Substitutions in a minibinder against a fungal carbonic anhydrase

The target was carbonic anhydrase from Sordariomycetes.

Target sequence: MTSLKEHITKASERYSSTFKYGGMKSPPSRHFIFVTCMDARIDTHAAFGISVGDAHVIRNAGGSAADARRSIVISQQLLGTREVAIIKHTKCGMDGLPNEAVHATVLKNLGIEAIGELKARNMIDFLPVGGGIAKGVEDDVQLLRASSLIPSDIEITGWIYDVDSGATTRVV

Starting binder sequence: GEAARQARLQTLRDQIEVVEEIIRAFARMRSRGAEYEAAVALVNAISDDEILSGEAVEASNERTLRELLAEYREVEAQ

All structures and binding effects described here were predicted by a model, and none was measured in an experiment.

The first mutant carried V18L, in the binder's first helix, where the valine rested against target residues H103 and I115. By the model, it was much less likely to bind than the starting design. No reliable complex emerged, so the leucine's contacts were unknown. Since nothing else changed, the site probably had little room for a longer side chain branching farther from the backbone.

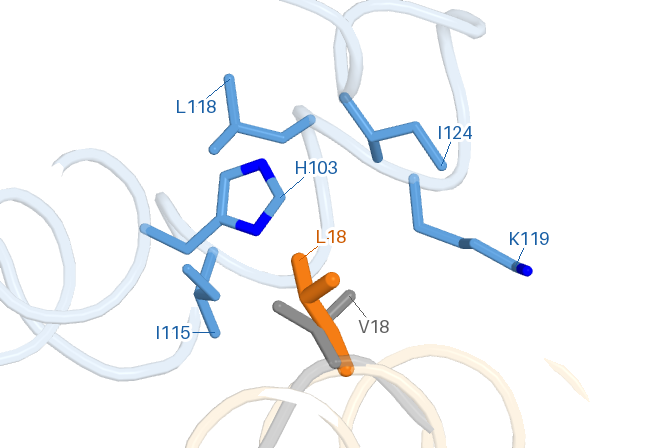
V18L with target residues H103, I115, L118, K119 and I124, showing the old side chain in gray, the new one in orange and the target's residues in blue. In every panel, a dashed line is a polar contact in that particular model; the discussion ignores those that don't recur across predictions.

Next came E21K/V43A. E21, in helix 1, only grazed the target's E100, while V43, in helix 2, lay against target A104 and K108 and made a backbone hydrogen bond with T105. The predicted likelihood of binding fell sharply, and the model could not place the binder with confidence. Trimming the valine may have left a hollow in the interface, though its effect could not be separated from the charge reversal.

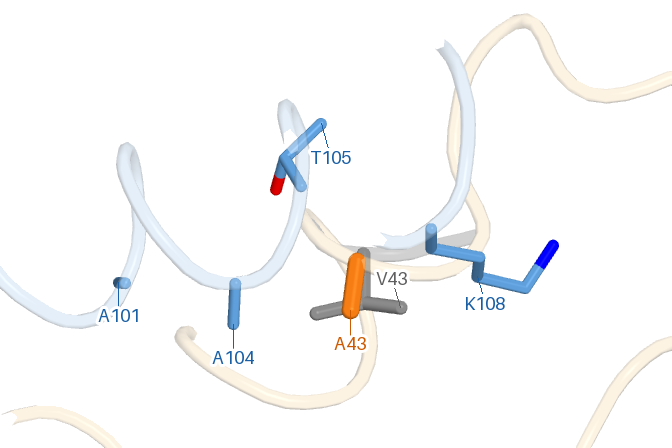
V43A with target residues A101, A104, T105 and K108.

I46R replaced an isoleucine in the loop after helix 2 that leaned on the target's N109. The model judged this mutant more likely to bind, and it became the current lead. The arginine only brushed N109, so the contacts did not explain the gain. Perhaps this loop position did not need a hydrophobic side chain and suited a long, flexible, charged one.

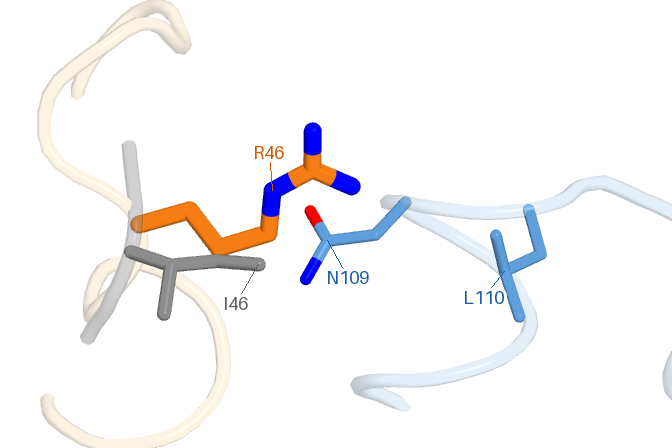
I46R with target residues N109 and L110.

E17W/L42F/R46N/L52F altered helix 1, helix 2 and the loop together. E17 had formed a salt bridge with target K119, L42 had sat against A101, R46 had skimmed N109, and L52 had lain along K108. Binding became far less likely in the model, which found no dependable arrangement for the pair. Losing the salt bridge or crowding the interface with aromatic rings could each have been responsible.

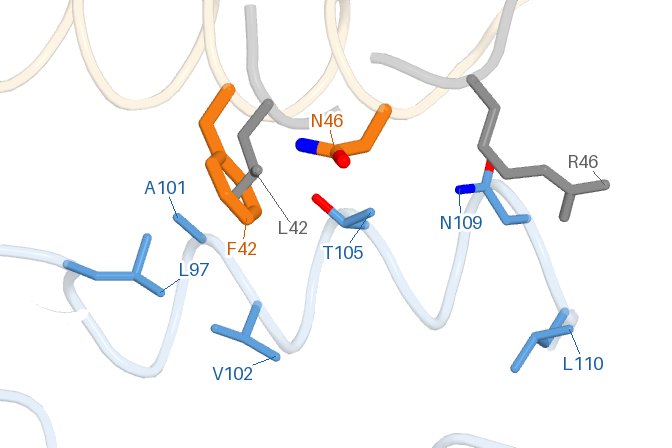
L42F and R46N with target residues L97, A101, V102, T105, N109 and L110.

L68Q put a polar side chain in helix 3, where the leucine touched the target's I112. The mutant was about as likely to bind as the current lead, by the model, and was not kept. Glutamine still rested on I112, suggesting that this contact did not require a strictly hydrophobic partner.

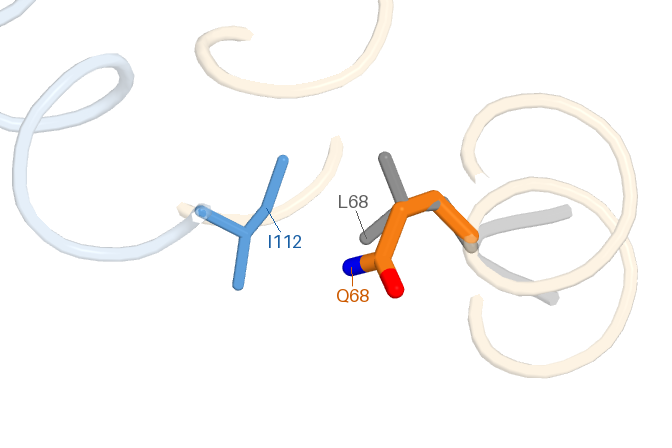
L68Q with target residue I112.

In R8L/E17Y/A39Y, the outgoing residues were R8 of helix 1, which glanced off target E113; E17, the partner of target K119; and A39 of helix 2, just within reach of target A101. This mutant was predicted to be much less likely to bind. L8 made no lasting contact, Y17 lay against K119 and I124 without a salt bridge, and Y39 covered P98 and A101. The binder's E21 also gained a hydrogen bond to target H103. The added contacts apparently did not make up for the lost charge pairing or the bulk at position 39.

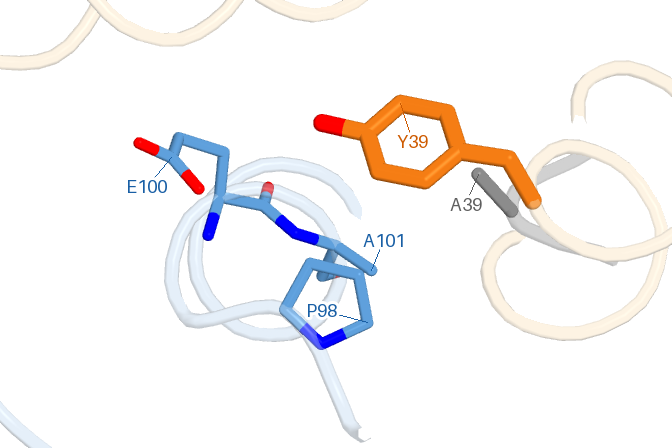
A39Y with target residues P98, E100 and A101.

I22W/E50R/L52S changed I22, which sat in helix 1 against target H103 and A104, along with loop residues E50 and L52, which respectively grazed and leaned on target K108. The model rated binding far less likely and gave no trustworthy placement. Tryptophan may have been too large for its site, and an arginine near K108 could have been repelled, but neither idea was tested alone.

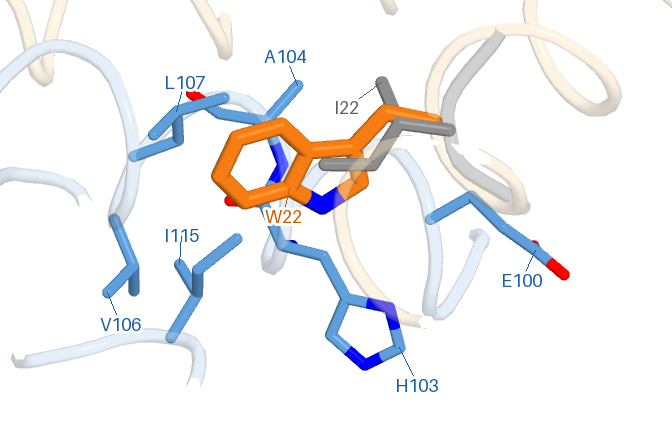
I22W, with the mutant laid onto the earlier design's pose, and target residues E100, H103, A104, V106, L107 and I115.

Q15M/E21L/I22M/A56E made three substitutions in helix 1 and one in helix 3. Q15 had touched target I112, E21 had sat close to the like-charged E100, I22 had met H103 and A104, and A56 had no regular partner on the target. The combination was more likely to bind, by the model, and all four substitutions passed into the current lead.

M15 now reached E113 as well as I112, M22 added L107 to its contacts, and L21 lightly met E100 and I124, while E56 stayed clear of the target. Elsewhere, the binder's F26, M29 and L42 picked up target A101, P98 and V102, respectively. Flexible methionines molding to the surface and relief of the repulsion at E100 were plausible contributors, though the credit belonged to the set.

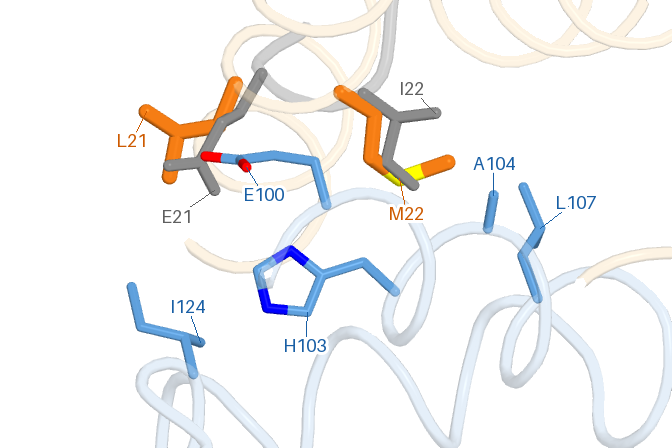
I22M and E21L with target residues E100, H103, A104, L107 and I124.

R28K/A39N/R46S/N61I involved only marginal contacts: R28 in helix 1 with target E100, A39 with A101, R46 with N109, and N61 in helix 3 with L107. The modelled chance of binding dropped. K28 drew away from the target, N39 settled against P98 and A101, S46 hydrogen-bonded to N109, and I61 brushed A104 and L107. The binder's M22 gained target I115, but M29 lost P98, L42 lost V102, and V43 lost a backbone hydrogen bond with K108. The new bonds to N109 were evidently not enough, perhaps because the binder had shifted slightly.

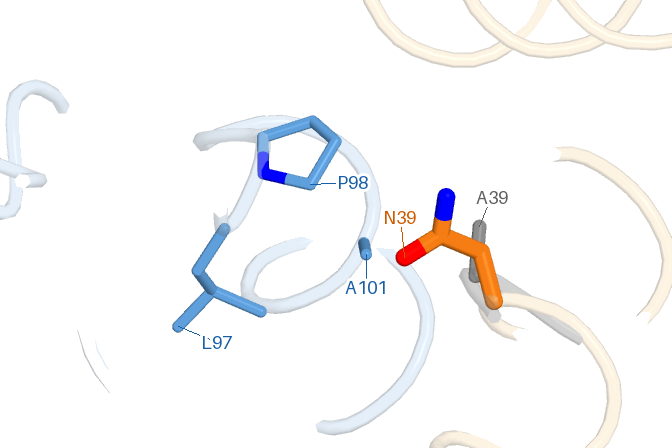
A39N with target residues L97, P98 and A101.

L21V/F26I/E35P followed. L21 had skimmed target E100 and I124, F26 in helix 1 had covered A101 and A104, and E35 in helix 2 had rested on P98. By the model, the mutant was far less likely to bind. V21 lay against E100, I26 kept only faint contact with E100 and A104, and P35 had no persistent contact with the target. The flat phenyl ring probably covered the two small alanines better than isoleucine could, although the proline may also have disturbed helix 2.

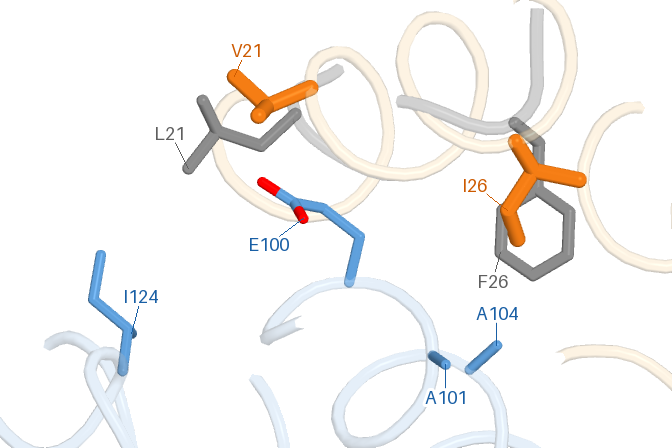
F26I and L21V with target residues E100, A101, A104 and I124.

R8N/R28F/N44E replaced R8, by now in a salt bridge with target E113; R28, at the fringe of target E100; and N44 of helix 2, hydrogen-bonded to target K108. Binding was predicted to be much less likely, and the binder's position was left uncertain. Removing arginines beside acidic target residues may have been costly, and any attraction between the new E44 and K108 did not compensate.

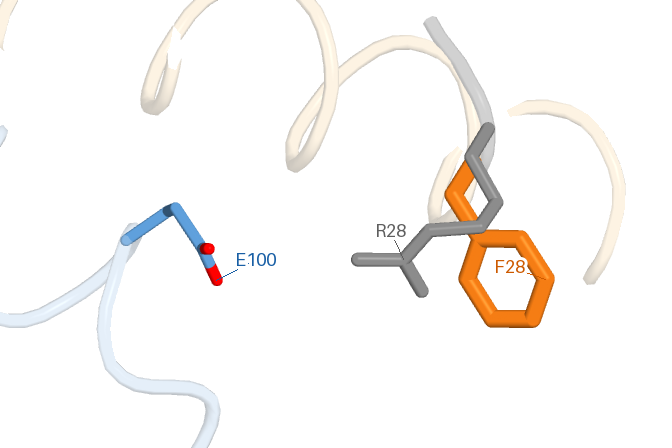
R28F, with the mutant laid onto the earlier design's pose, and target residue E100.

A34E/L52E/N61I combined A34 of helix 2, which had no consistent target contact, with L52, lying along target K108, and N61, just touching target L107. The model found this mutant more likely to bind, and it took over as the current lead. E52 formed a salt bridge with K108, E34 stayed off the target, and I61 grazed A104 and L107. As in the earlier mutant containing N61I, M22 gained I115 while L42 lost V102 and V43 lost its backbone bond with K108. Giving the lysine a complementary charge was the most evident explanation, though L52E was not tested by itself.

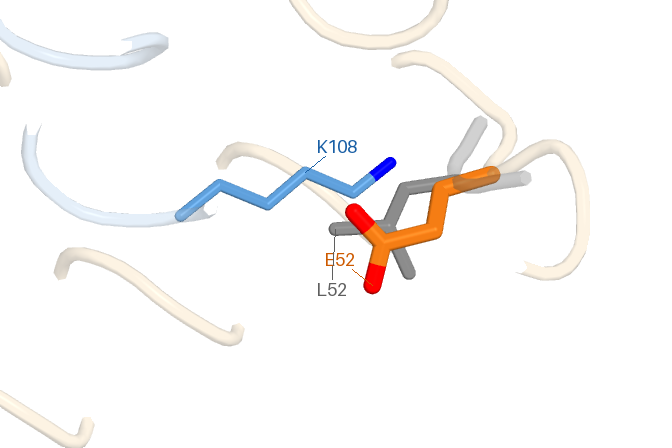
L52E with target residue K108.

In V18E/V43T/L68V, V18 had been nestled among target H103, I115 and K119, V43 had met A104 and K108, and L68 had touched I112. This mutant came out less likely to bind in the model. E18 formed a salt bridge with K119 and contacted I115 and I124, but left H103, and the binder's E17 no longer lay against K119. T43 kept A104 and made a backbone hydrogen bond with K108, while V68 kept I112. Polar groups at the two valine sites may have cost more in lost hydration than their new bonds returned.

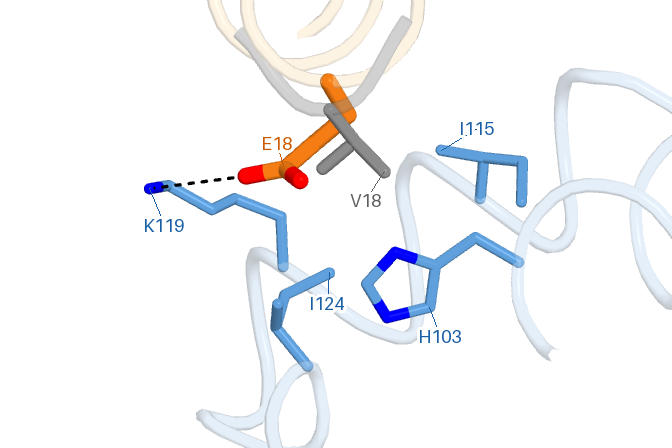
V18E with target residues H103, I115, K119 and I124.

L21I/A39F changed two light contacts, those of L21 with target E100 and I124 and of A39 with target A101. The computed likelihood of binding fell steeply. I21 rested on E100, and F39 spread over P98, E100 and A101. The binder's L42, R46 and S47 gained contacts with target L97, N109 and K108, respectively, but M22 lost I115 and F26 lost both A101 and A104. The ring at 39 may have levered helix 1 away from the target. Alternatively, the beta-branched residue at 21 could have been at fault, as valine there had also accompanied a large loss.

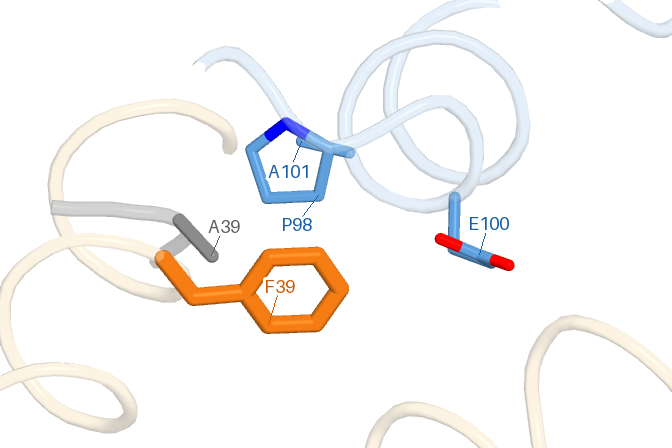
A39F with target residues P98, E100 and A101.

D14E/A25P/E52Q replaced D14 and A25 of helix 1, which lay against target K119 and E100, respectively, and E52, the salt-bridge partner of target K108. The mutant was much less likely to bind, according to the model, and no convincing complex formed. Proline lacks the amide hydrogen needed within a helix and may have distorted helix 1, while glutamine could not supply the charge that paired with K108.

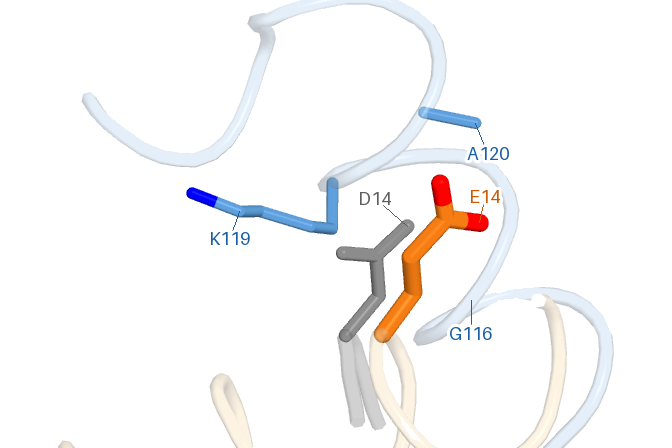
D14E with target residues G116, K119 and A120.

M15F/F26A/A39K/E52R altered M15, which contacted target I112 and E113; F26, over A101 and A104; A39, at the edge of A101; and E52, paired with K108. The model made binding far less likely and could not settle on a placement. Stripping away the ring at 26 and facing K108 with a positive charge were both reasonable suspects, but the four effects could not be disentangled.

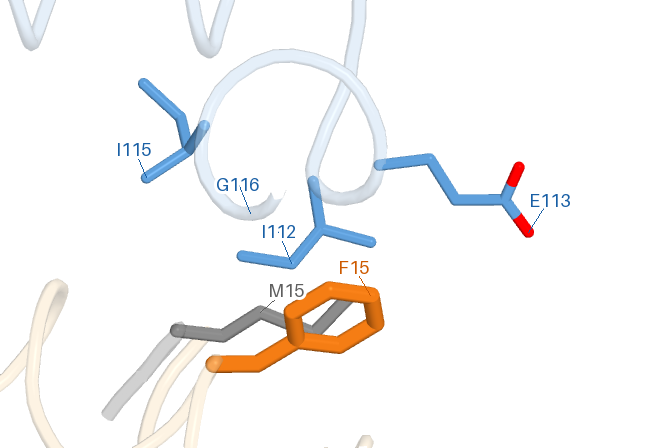
M15F with target residues I112, E113, I115 and G116.

A39S/L68V paired the alanine that grazed target A101 with the leucine that rested on target I112. By the model, this mutant was more likely to bind, and it became the current lead. S39 lightly touched P98 and A101, and V68 maintained the contact with I112. Such small changes did not clearly account for the gain. Serine did keep position 39 small, whereas every larger residue tried there had been part of a poorer mutant. L68V had appeared earlier with V18E/V43T, which suggested that those two were behind that decline.

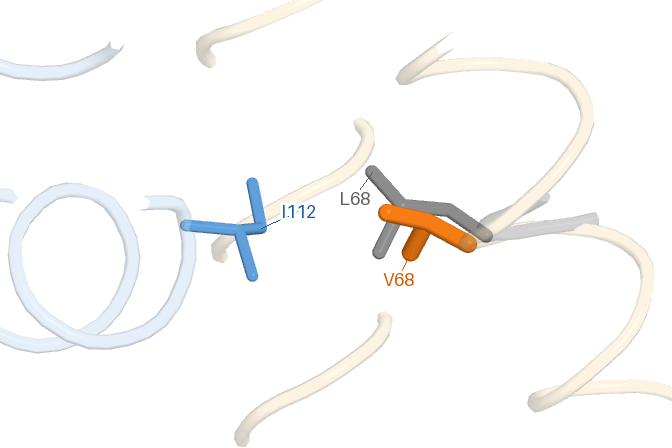
L68V with target residue I112.

L69E changed a helix 3 leucine that had no sustained contact with the target. The predicted likelihood of binding was essentially unchanged, and the current lead was retained. The glutamate also stayed away from the target, which probably explained the indifference.

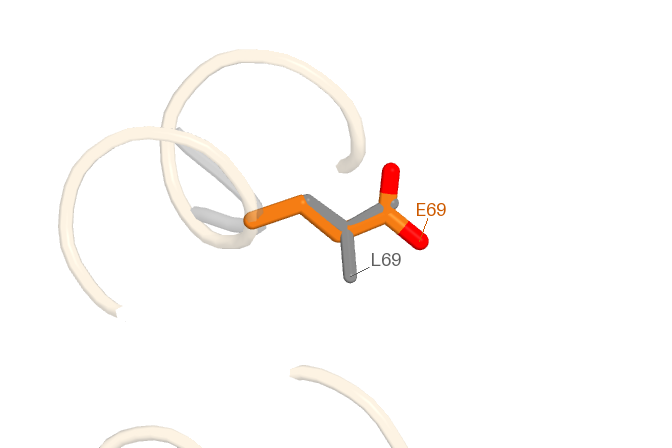
L69E, with no target residue close enough to be drawn.

The best design overall carried Q15M/E21L/I22M/A34E/A39S/I46R/L52E/A56E/N61I/L68V. By the model, it was far more likely to bind than the starting design, and its interface was predicted with confidence.

Final binder sequence: GEAARQARLQTLRDMIEVVELMIRAFARMRSRGEEYEASVALVNARSDDEIESGEEVEASIERTLREVLAEYREVEAQ

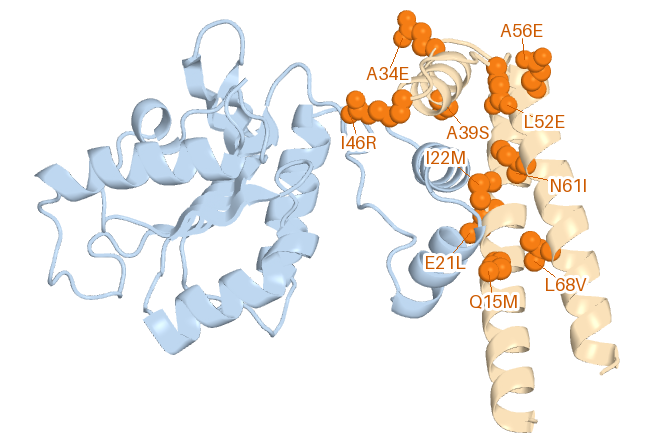
The whole final complex, with the target in pale blue, the binder in pale orange and the side chains that differ from the start as orange spheres.

The predictions favored a binder that covered the target's largely helical stretch from P98 to K119 with well-fitted hydrophobic side chains. Helix 1 carried much of this, with a compact V18 against target H103, I115 and K119, a flexible M22 across H103, A104, L107 and I115, M15 on I112 and E113, a small A25 at E100, and the F26 ring over A101 and A104. Binder M29 and E35 met target P98, L42 and V43 covered A101, A104 and K108, and T64 and V68 reached L107 and I112. Around this core, the model favored complementary charges: binder R8 for target E113, E17 for K119, and E52 for K108, which also hydrogen-bonded to N44. It preferred arginine to isoleucine at binder position 46, and its best designs had leucine at 21 and a small residue at 39, while position 68 was fairly tolerant.

The clearest thing to avoid, by the predictions, was enlarging V18 to leucine. Mutants with several substitutions argued more tentatively against aromatic bulk at 22 or 39, beta-branched residues at 21, polar replacements for the core valines, shrinking F26 or V43, proline within the helices, and removing or reversing the charges paired with the target. Extra contacts or hydrogen bonds did not in themselves make predicted binding more likely.